# Substitutions in a nanobody modeled against a PadR domain protein

The target is the transcription regulator PadR N-terminal domain-containing protein from Desulfosarcina.

Target sequence: MNRNSVGPAMSQKIFSMNLEVETVSLYLLCCAVADTGAAITRTTLQDKWNGSRASLERELRRLEEKNILCRDDAEAEGYPVYQMVGEKRWR

Starting nanobody (both chains numbered sequentially): QVQLAESGGGLVQPGGSLRLSCSASGGLSNILRVGWYRQAPGKQRELVASILLGVGDVTNYADSVKGRFTISRDNVEKRVYLEMNNLKPEDTAVYYCNAIDLSGEYWGQGTQVTVSS

Structure prediction before any mutation:
């Protein structure tokens, strides 16, 4: 019952959702960005993402579809901020 | 099942350097993340450094080691290294290699690092 870890902890549920390597890799990158205290945005992710912009957007949609990520600002366009969703709410 | 082996720990004087090595059974090709953690007596285990292998070797460091420690991978030797420079007594701990693949999370048995005069 140790809850003093810094930043969001990676959830082991990610391994049981039958996700592709690219999708899990993006999830892990999101965890790493959040651990530094930075906002999870397309810009912060793209700077570190090894694939194309198109692949990044595809994998973001896959994480959103599973409710692993959600957009923080429903009215903002052109600059979404993502939040990591608790594992109990993952689809 | 991935099995991890650490090496490179030991006794060193303050200001000295050590390089820890972690190897994974089956190599690194299926490993998504490697981390180095440490646990000093009476303290909780803490992340020291990590490297994401599936996204262009993205590295992160604990604030206490930034500028002194470097995590890297060697695809030829199939190892992940932690280069520790300018070591301080507060770096004394057991250091553990941690790895993550699509099947789960794995831990090594740990290697002792002692920084003392």
């Amino acid at each position: 019952m140790n809850r003093n870890s810094v930043g969001p902890a990676m959830s082991q549920k990610i391994f049981s959702m039958n996700l592709e390597v690219e999708t899990v890799s993006l999830y892990l990158l999101c965890c790493a960005v959040a651990d530094t205290g930075a906002a999870i945005t397309r810009t912060t992710l793209q700077d570190k993402w090894n694939g194309s912009r198109a692949s990044l957007e595809r994998e973001l949609r896959r994480l959103e579809e599973k409710n692993i990520l959600c957009r923080d600002d429903a009215e903002a366009e052109g600059y979404p901020v993502y939040q990591m969703v608790g594992e109990k709410r993952w689809r | 099942q991935v099995q991890l082996a650490e090496s490179g720990g030991g006794l060193v004087q303050p200001g000295g350097s050590l390089r820890l090595s972690c190897s994974a059974s089956g190599g690194l090709s299926n490993i998504l993340r490697v981390g180095w953690y440490r646990q000093a007596p009476g303290k909780q285990r803490e992340l020291v450094a990590s490297i994401l292998l599936g996204v262009g070797d993205v590295t992160n460091y604990a604030d206490s080691v930034k500028g002194r420690f470097t995590i890297s991978r060697d695809n030829v030797e199939k190892r992940v290294y932690l280069e520790m420079n300018n070591l301080k007594p507060e770096d004394t701990a057991v250091y553990y290699c941690n790895a993550i693949d699509l099947s789960g999370e794995y831990w090594g048995q740990g290697t002792q690092v002692t920084v003392s005069s």

All structures are computer models, and the binding outcomes are predicted from them rather than measured.

## Trial 1

The binder receives R33->Y + V58->I + I100->V. R33 (CDR1) has no steady partner, V58 (CDR2) touches target L29 and K48, and I100 (CDR3) touches target M10 and F15.

One would expect this variant to bind more tightly than the starting design, and it becomes the baseline. The pose shifts: Y33 and V100 reach target L28, I58 meets target K48 and W49, and the binder's G56 backbone and N60 hydrogen-bond to target N50 and K48, respectively. Better nonpolar coverage may help, though no single substitution can be credited.

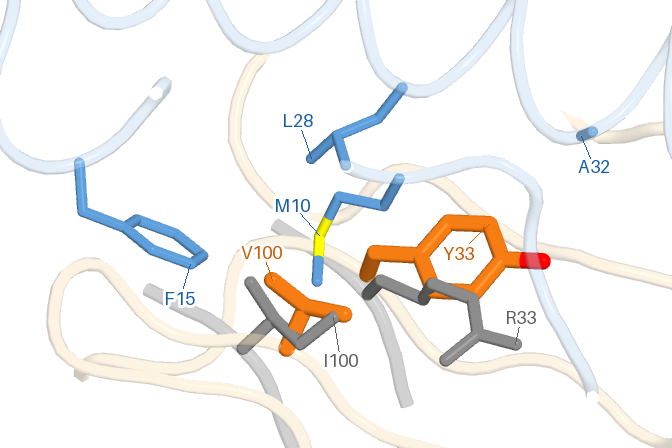
I100->V + R33->Y near target M10, F15, L28 and A32, with old side chains gray, new ones orange and target residues blue. Each close-up shows one of several predicted models, with close polar atoms joined by dashes; the text goes by what most predictions agree on, which may be fewer bonds.

## Trial 2

Next comes L32->H + V55->L. Binder L32 (CDR1) rests against target V21 and V24, and V55 (CDR2) against target E22 and S25.

The variant's predicted binding falls far below the baseline's. No reliable pose emerges. Polar histidine may suit the valines poorly, but the two effects cannot be separated.

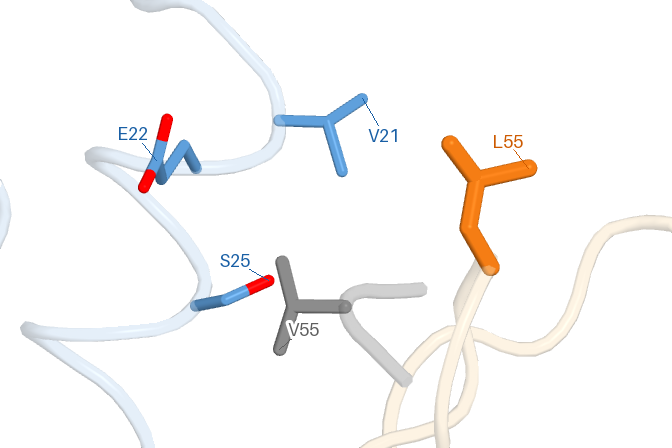
V55->L, overlaid on the baseline pose, near target V21, E22 and S25.

## Trial 3

In L52->F + D101->T, the CDR2 leucine being replaced contacts target S25, L28 and L29, while D101 (CDR3) only grazes target F15.

The result is predicted to be a far looser binder than the baseline, with no dependable placement. Phenylalanine may crowd the target helix, although losing the aspartate could also matter.

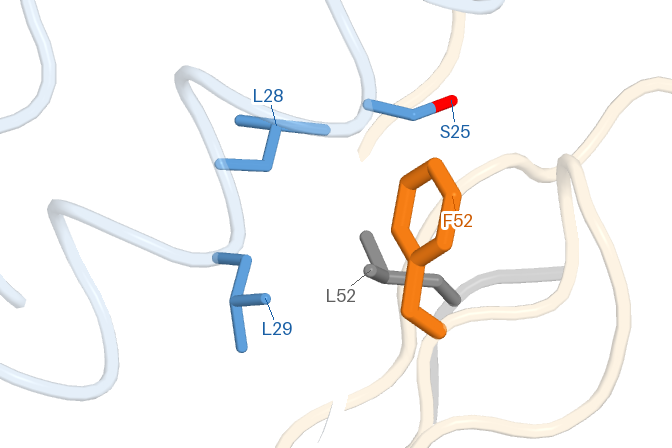
L52->F beside target S25, L28 and L29.

## Trial 4

The binder changes by L32->F + L52->F + V55->P. Together, the original residues cover target V21, E22, V24, S25, L28 and L29.

The predicted outcome is a steep decline, and the model cannot settle on a pose. The rings may be too bulky, or proline may distort CDR2.

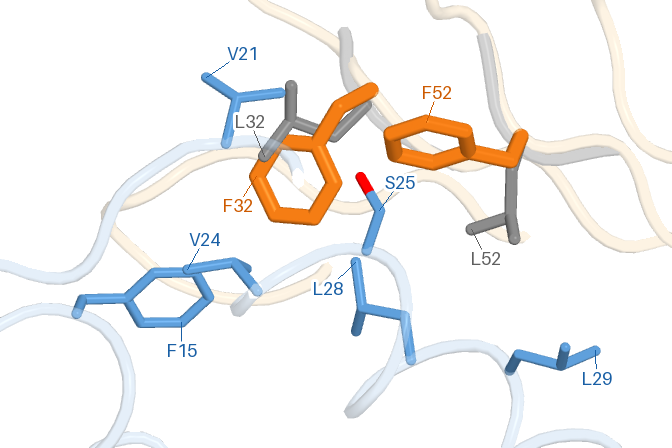
L52->F + L32->F, overlaid on the baseline pose, near target V21, V24, L28 and L29.

## Trial 5

G54->P + V55->I alters CDR2, where G54 brushes target V21 and V55 touches target E22 and S25.

In silico, the pair should raise affinity, and it is carried forward. P54 sits against target V21, while I55 contacts target S25 and W49 and makes a backbone hydrogen bond to N50. Binder L32 also reaches target L28. Proline may stiffen the loop while isoleucine extends its nonpolar reach.

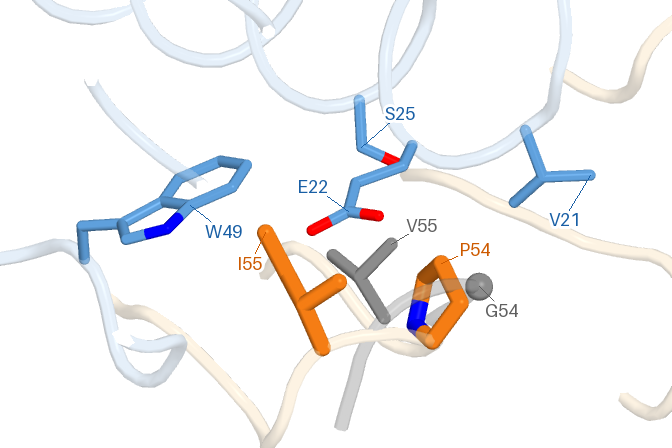
V55->I + G54->P near target V21, E22, S25 and W49.

## Trial 6

Y33->N + I58->L replaces the tyrosine touching target L28 and the isoleucine touching target K48, W49 and N50.

Against the baseline, predicted binding strongly favors the baseline. The variant has no trustworthy pose. Asparagine offers little nonpolar surface and leucine branches differently from isoleucine, so either could spoil the fit.

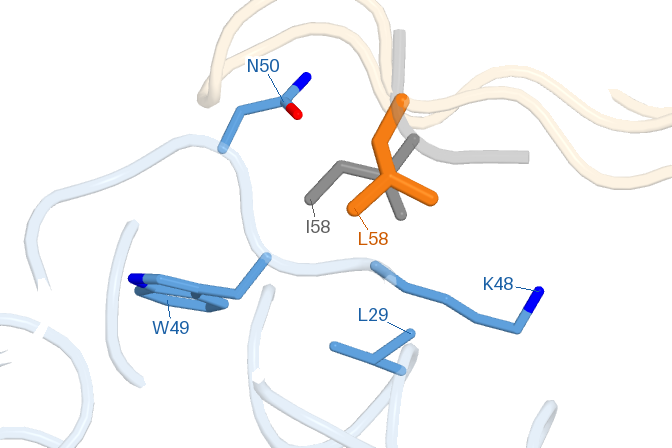
I58->L near target L29, K48, W49 and N50.

## Trial 7

In Y33->L + S103->N, the binder's Y33 again starts against target L28, and S103 (CDR3) skims target F15.

One would expect weaker binding than the baseline's. L33 scarcely reaches target L28, and N103 only brushes target Q12. Tyrosine's broad ring probably covers this spot better, though S103->N may contribute.

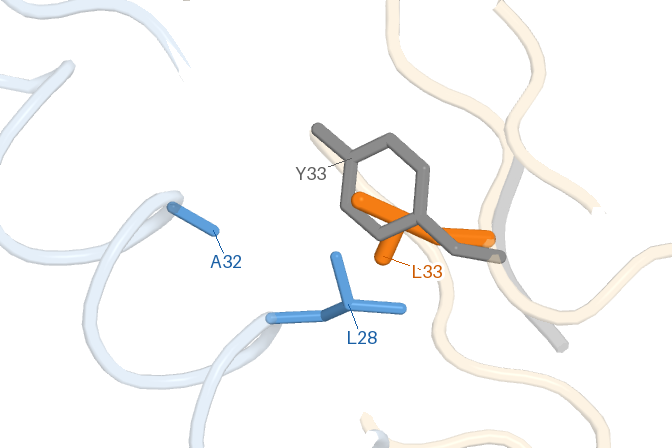
Y33->L near target L28 and A32.

## Trial 8

V100->K changes the binder valine that lies against target M10, F15 and L28.

The variant is predicted to underperform the baseline badly, and its position on the target is uncertain. Lysine probably brings an uncompensated charge into a hydrophobic patch.

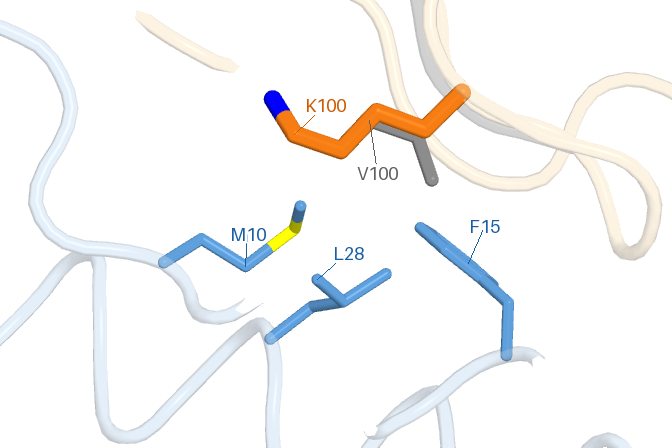
V100->K near target M10, F15 and L28.

## Trial 9

I55->L exchanges isomers. Binder I55 contacts target S25 and W49, and its backbone hydrogen-bonds to target N50.

The variant is modeled as about as tight a binder as the baseline, which keeps I55. Leucine loses S25 but preserves the other interactions, which may matter more. This tolerance points toward L32->H as the problem in trial 2, although the background differs.

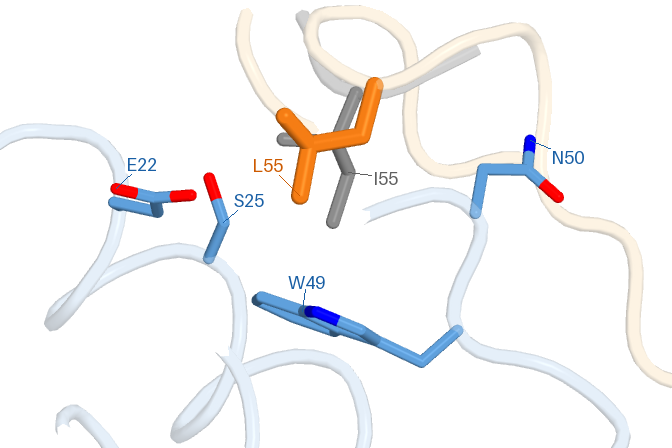
I55->L near target E22, S25, W49 and N50.

## Trial 10

V100->I restores the binder's starting residue where valine touches target M10, F15 and L28.

The predicted outcome is a decline. Isoleucine keeps the same partners, but binder L102 loses target V21. The extra carbon may nudge CDR3 out of place, suggesting that valine contributed to the gain in trial 1.

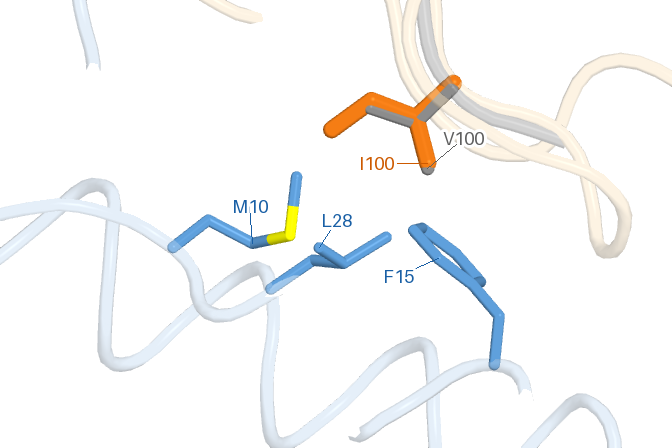
V100->I near target M10, F15 and L28.

## Trial 11

L102->S replaces a CDR3 leucine that lies against target V21 and V24.

In silico, this should raise affinity, and the variant becomes the baseline. S102 contacts target F15, and binder L32 trades target V21 and V24 for F15. Binder I58 gains target L29 and N60 settles against target K48, while V100 loses target L28. Removing leucine may let the loops seat more comfortably.

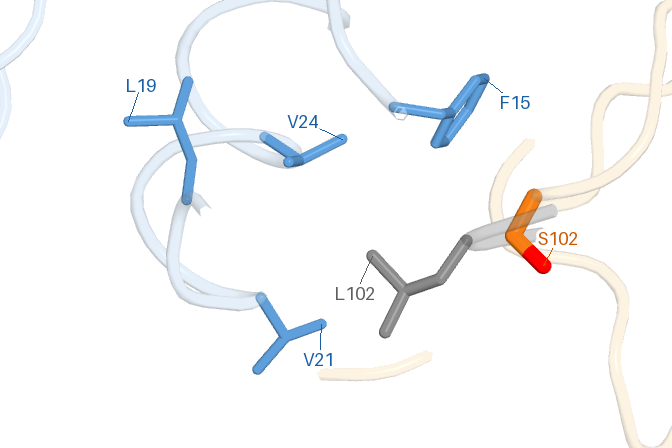
L102->S near target F15, L19, V21 and V24.

## Trial 12

L32->G + L52->P + S102->E touches all three CDRs. Binder L32 contacts target F15 and L28, L52 contacts target L28 and L29, and S102 contacts target F15.

In predicted binding, the baseline holds a large advantage, and the variant finds no convincing pose. Removing both leucines probably strips away central hydrophobic packing, though glutamate's effect is unresolved.

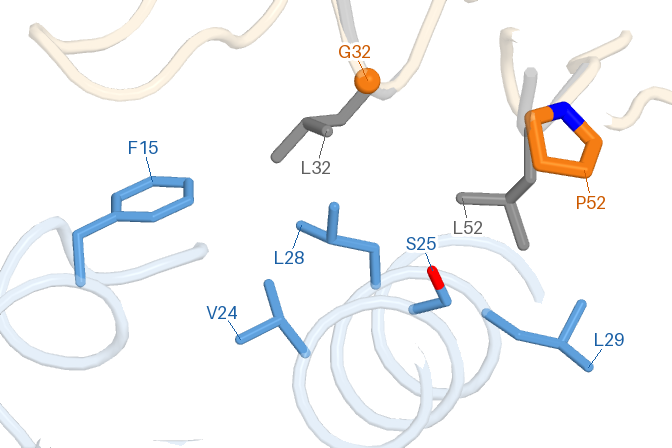
L52->P + L32->G, overlaid on the baseline pose, near target F15, L28 and L29.

## Trial 13

L32->M changes only the CDR1 leucine that meets target F15 and L28.

One would expect tighter binding, and M32 is carried forward. It keeps both partners and adds target V24, while binder I55 gains target V21. Methionine's flexible, unbranched chain plausibly follows this nonpolar surface more closely.

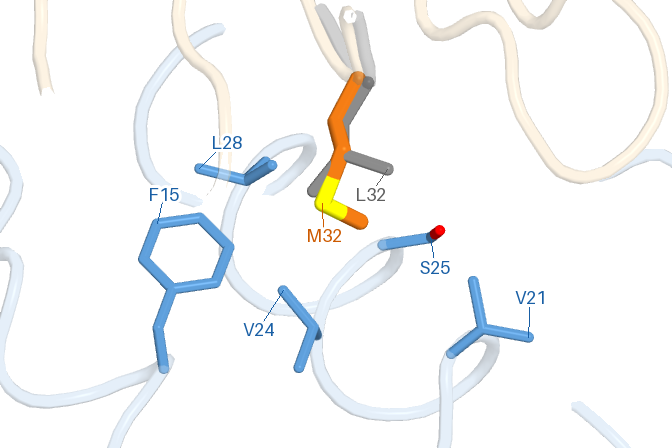
L32->M near target F15, V24 and L28.

## Trial 14

S102->L returns leucine to the binder position where serine touches target F15.

The variant's predicted binding falls well short of the baseline's. L102 still contacts F15, but binder M32 loses it and I55 loses target V21. New contacts with target S25 and P8 apparently do not compensate. Leucine may compete with M32 for F15.

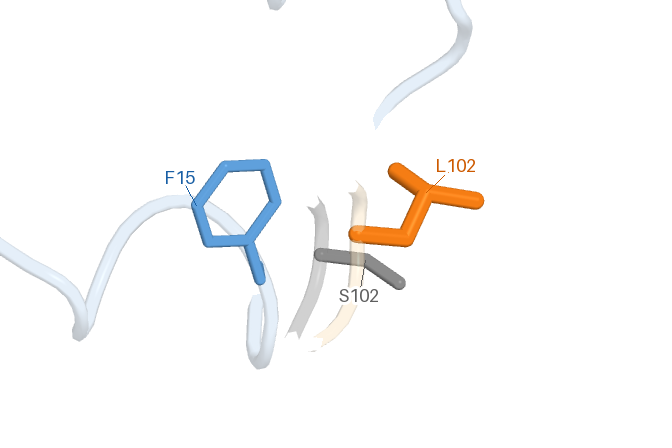
S102->L beside target F15.

## Trial 15

E105->D shortens the CDR3 glutamate that lies against target M10.

The resulting binder is predicted to be far looser than the baseline. D105 still touches M10, yet binder Y37, L47 and I55 lose their packing with target D35, T36 and V21, respectively. The shorter chain may tilt the binder, but the local contact does not explain so large a drop.

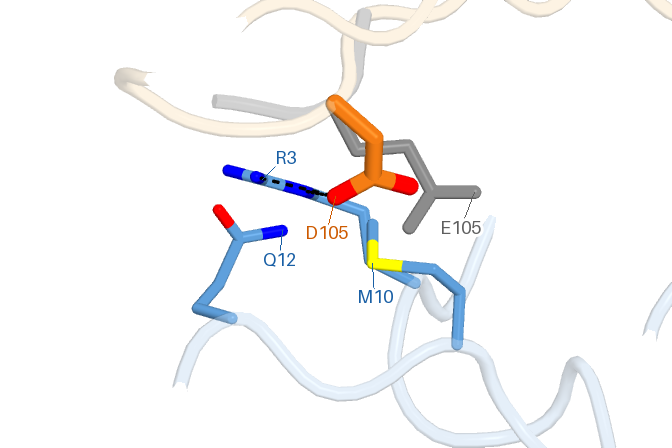
E105->D near target R3, M10 and Q12.

## Trial 16

S102->K places a long, charged side chain where the binder's serine meets target F15.

The predicted outcome is essentially no change, so S102 stays. K102 maintains the F15 contact, while binder M32 loses target L28. Size alone therefore seems not to explain leucine's penalty, as flexible lysine may turn its tip toward solvent.

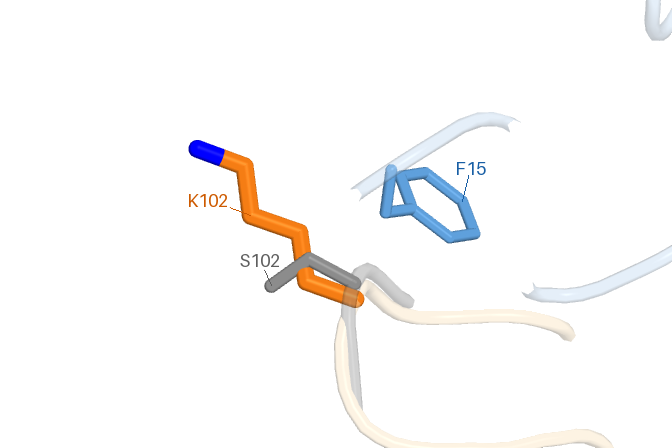
S102->K beside target F15.

## What this target wants from a binder

The best design comes from trial 13 and combines L32->M + R33->Y + G54->P + V55->I + V58->I + I100->V + L102->S. It has a confidently modeled interface and is predicted to bind far better than the starting nanobody.

Final sequence: QVQLAESGGGLVQPGGSLRLSCSASGGLSNIMYVGWYRQAPGKQRELVASILLPIGDITNYADSVKGRFTISRDNVEKRVYLEMNNLKPEDTAVYYCNAVDSSGEYWGQGTQVTVSS

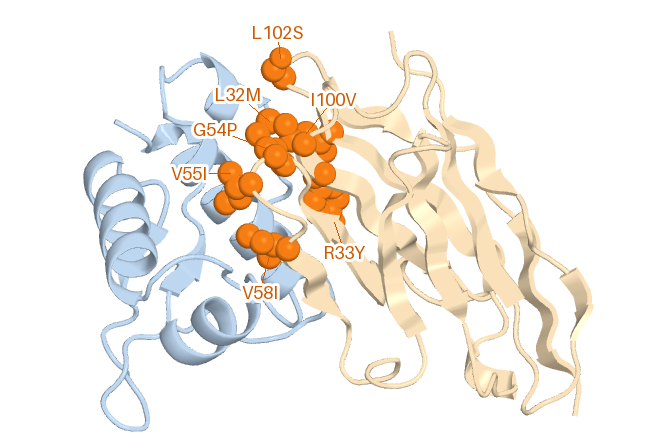
The final complex, with the target pale blue, the binder pale orange and side chains that differ from the start as orange spheres.

The predictions favor closely fitted nonpolar side chains over target M10, F15, V24, L28 and L29: flexible methionine at binder position 32, leucine at 52 and compact valine at 100. Binder Y33 adds a broad ring, finally resting against target A32.

In CDR2, they favor P54 against target V21, isoleucine or leucine at 55 with a backbone hydrogen bond to target N50, and I58 against target K48 and W49. In CDR3, they favor serine or lysine at 102 and glutamate at 105. Untested framework residues add hydrogen bonds, from binder Y37 to target D35 and from binder N60 to target K48 and the A32 backbone.

The predictions argue against lysine or isoleucine at binder position 100, leucine at 102 and aspartate at 105. Rings or glycine at 32, phenylalanine or proline at 52, and smaller residues at 33 also look unfavorable, though these appear only alongside other substitutions.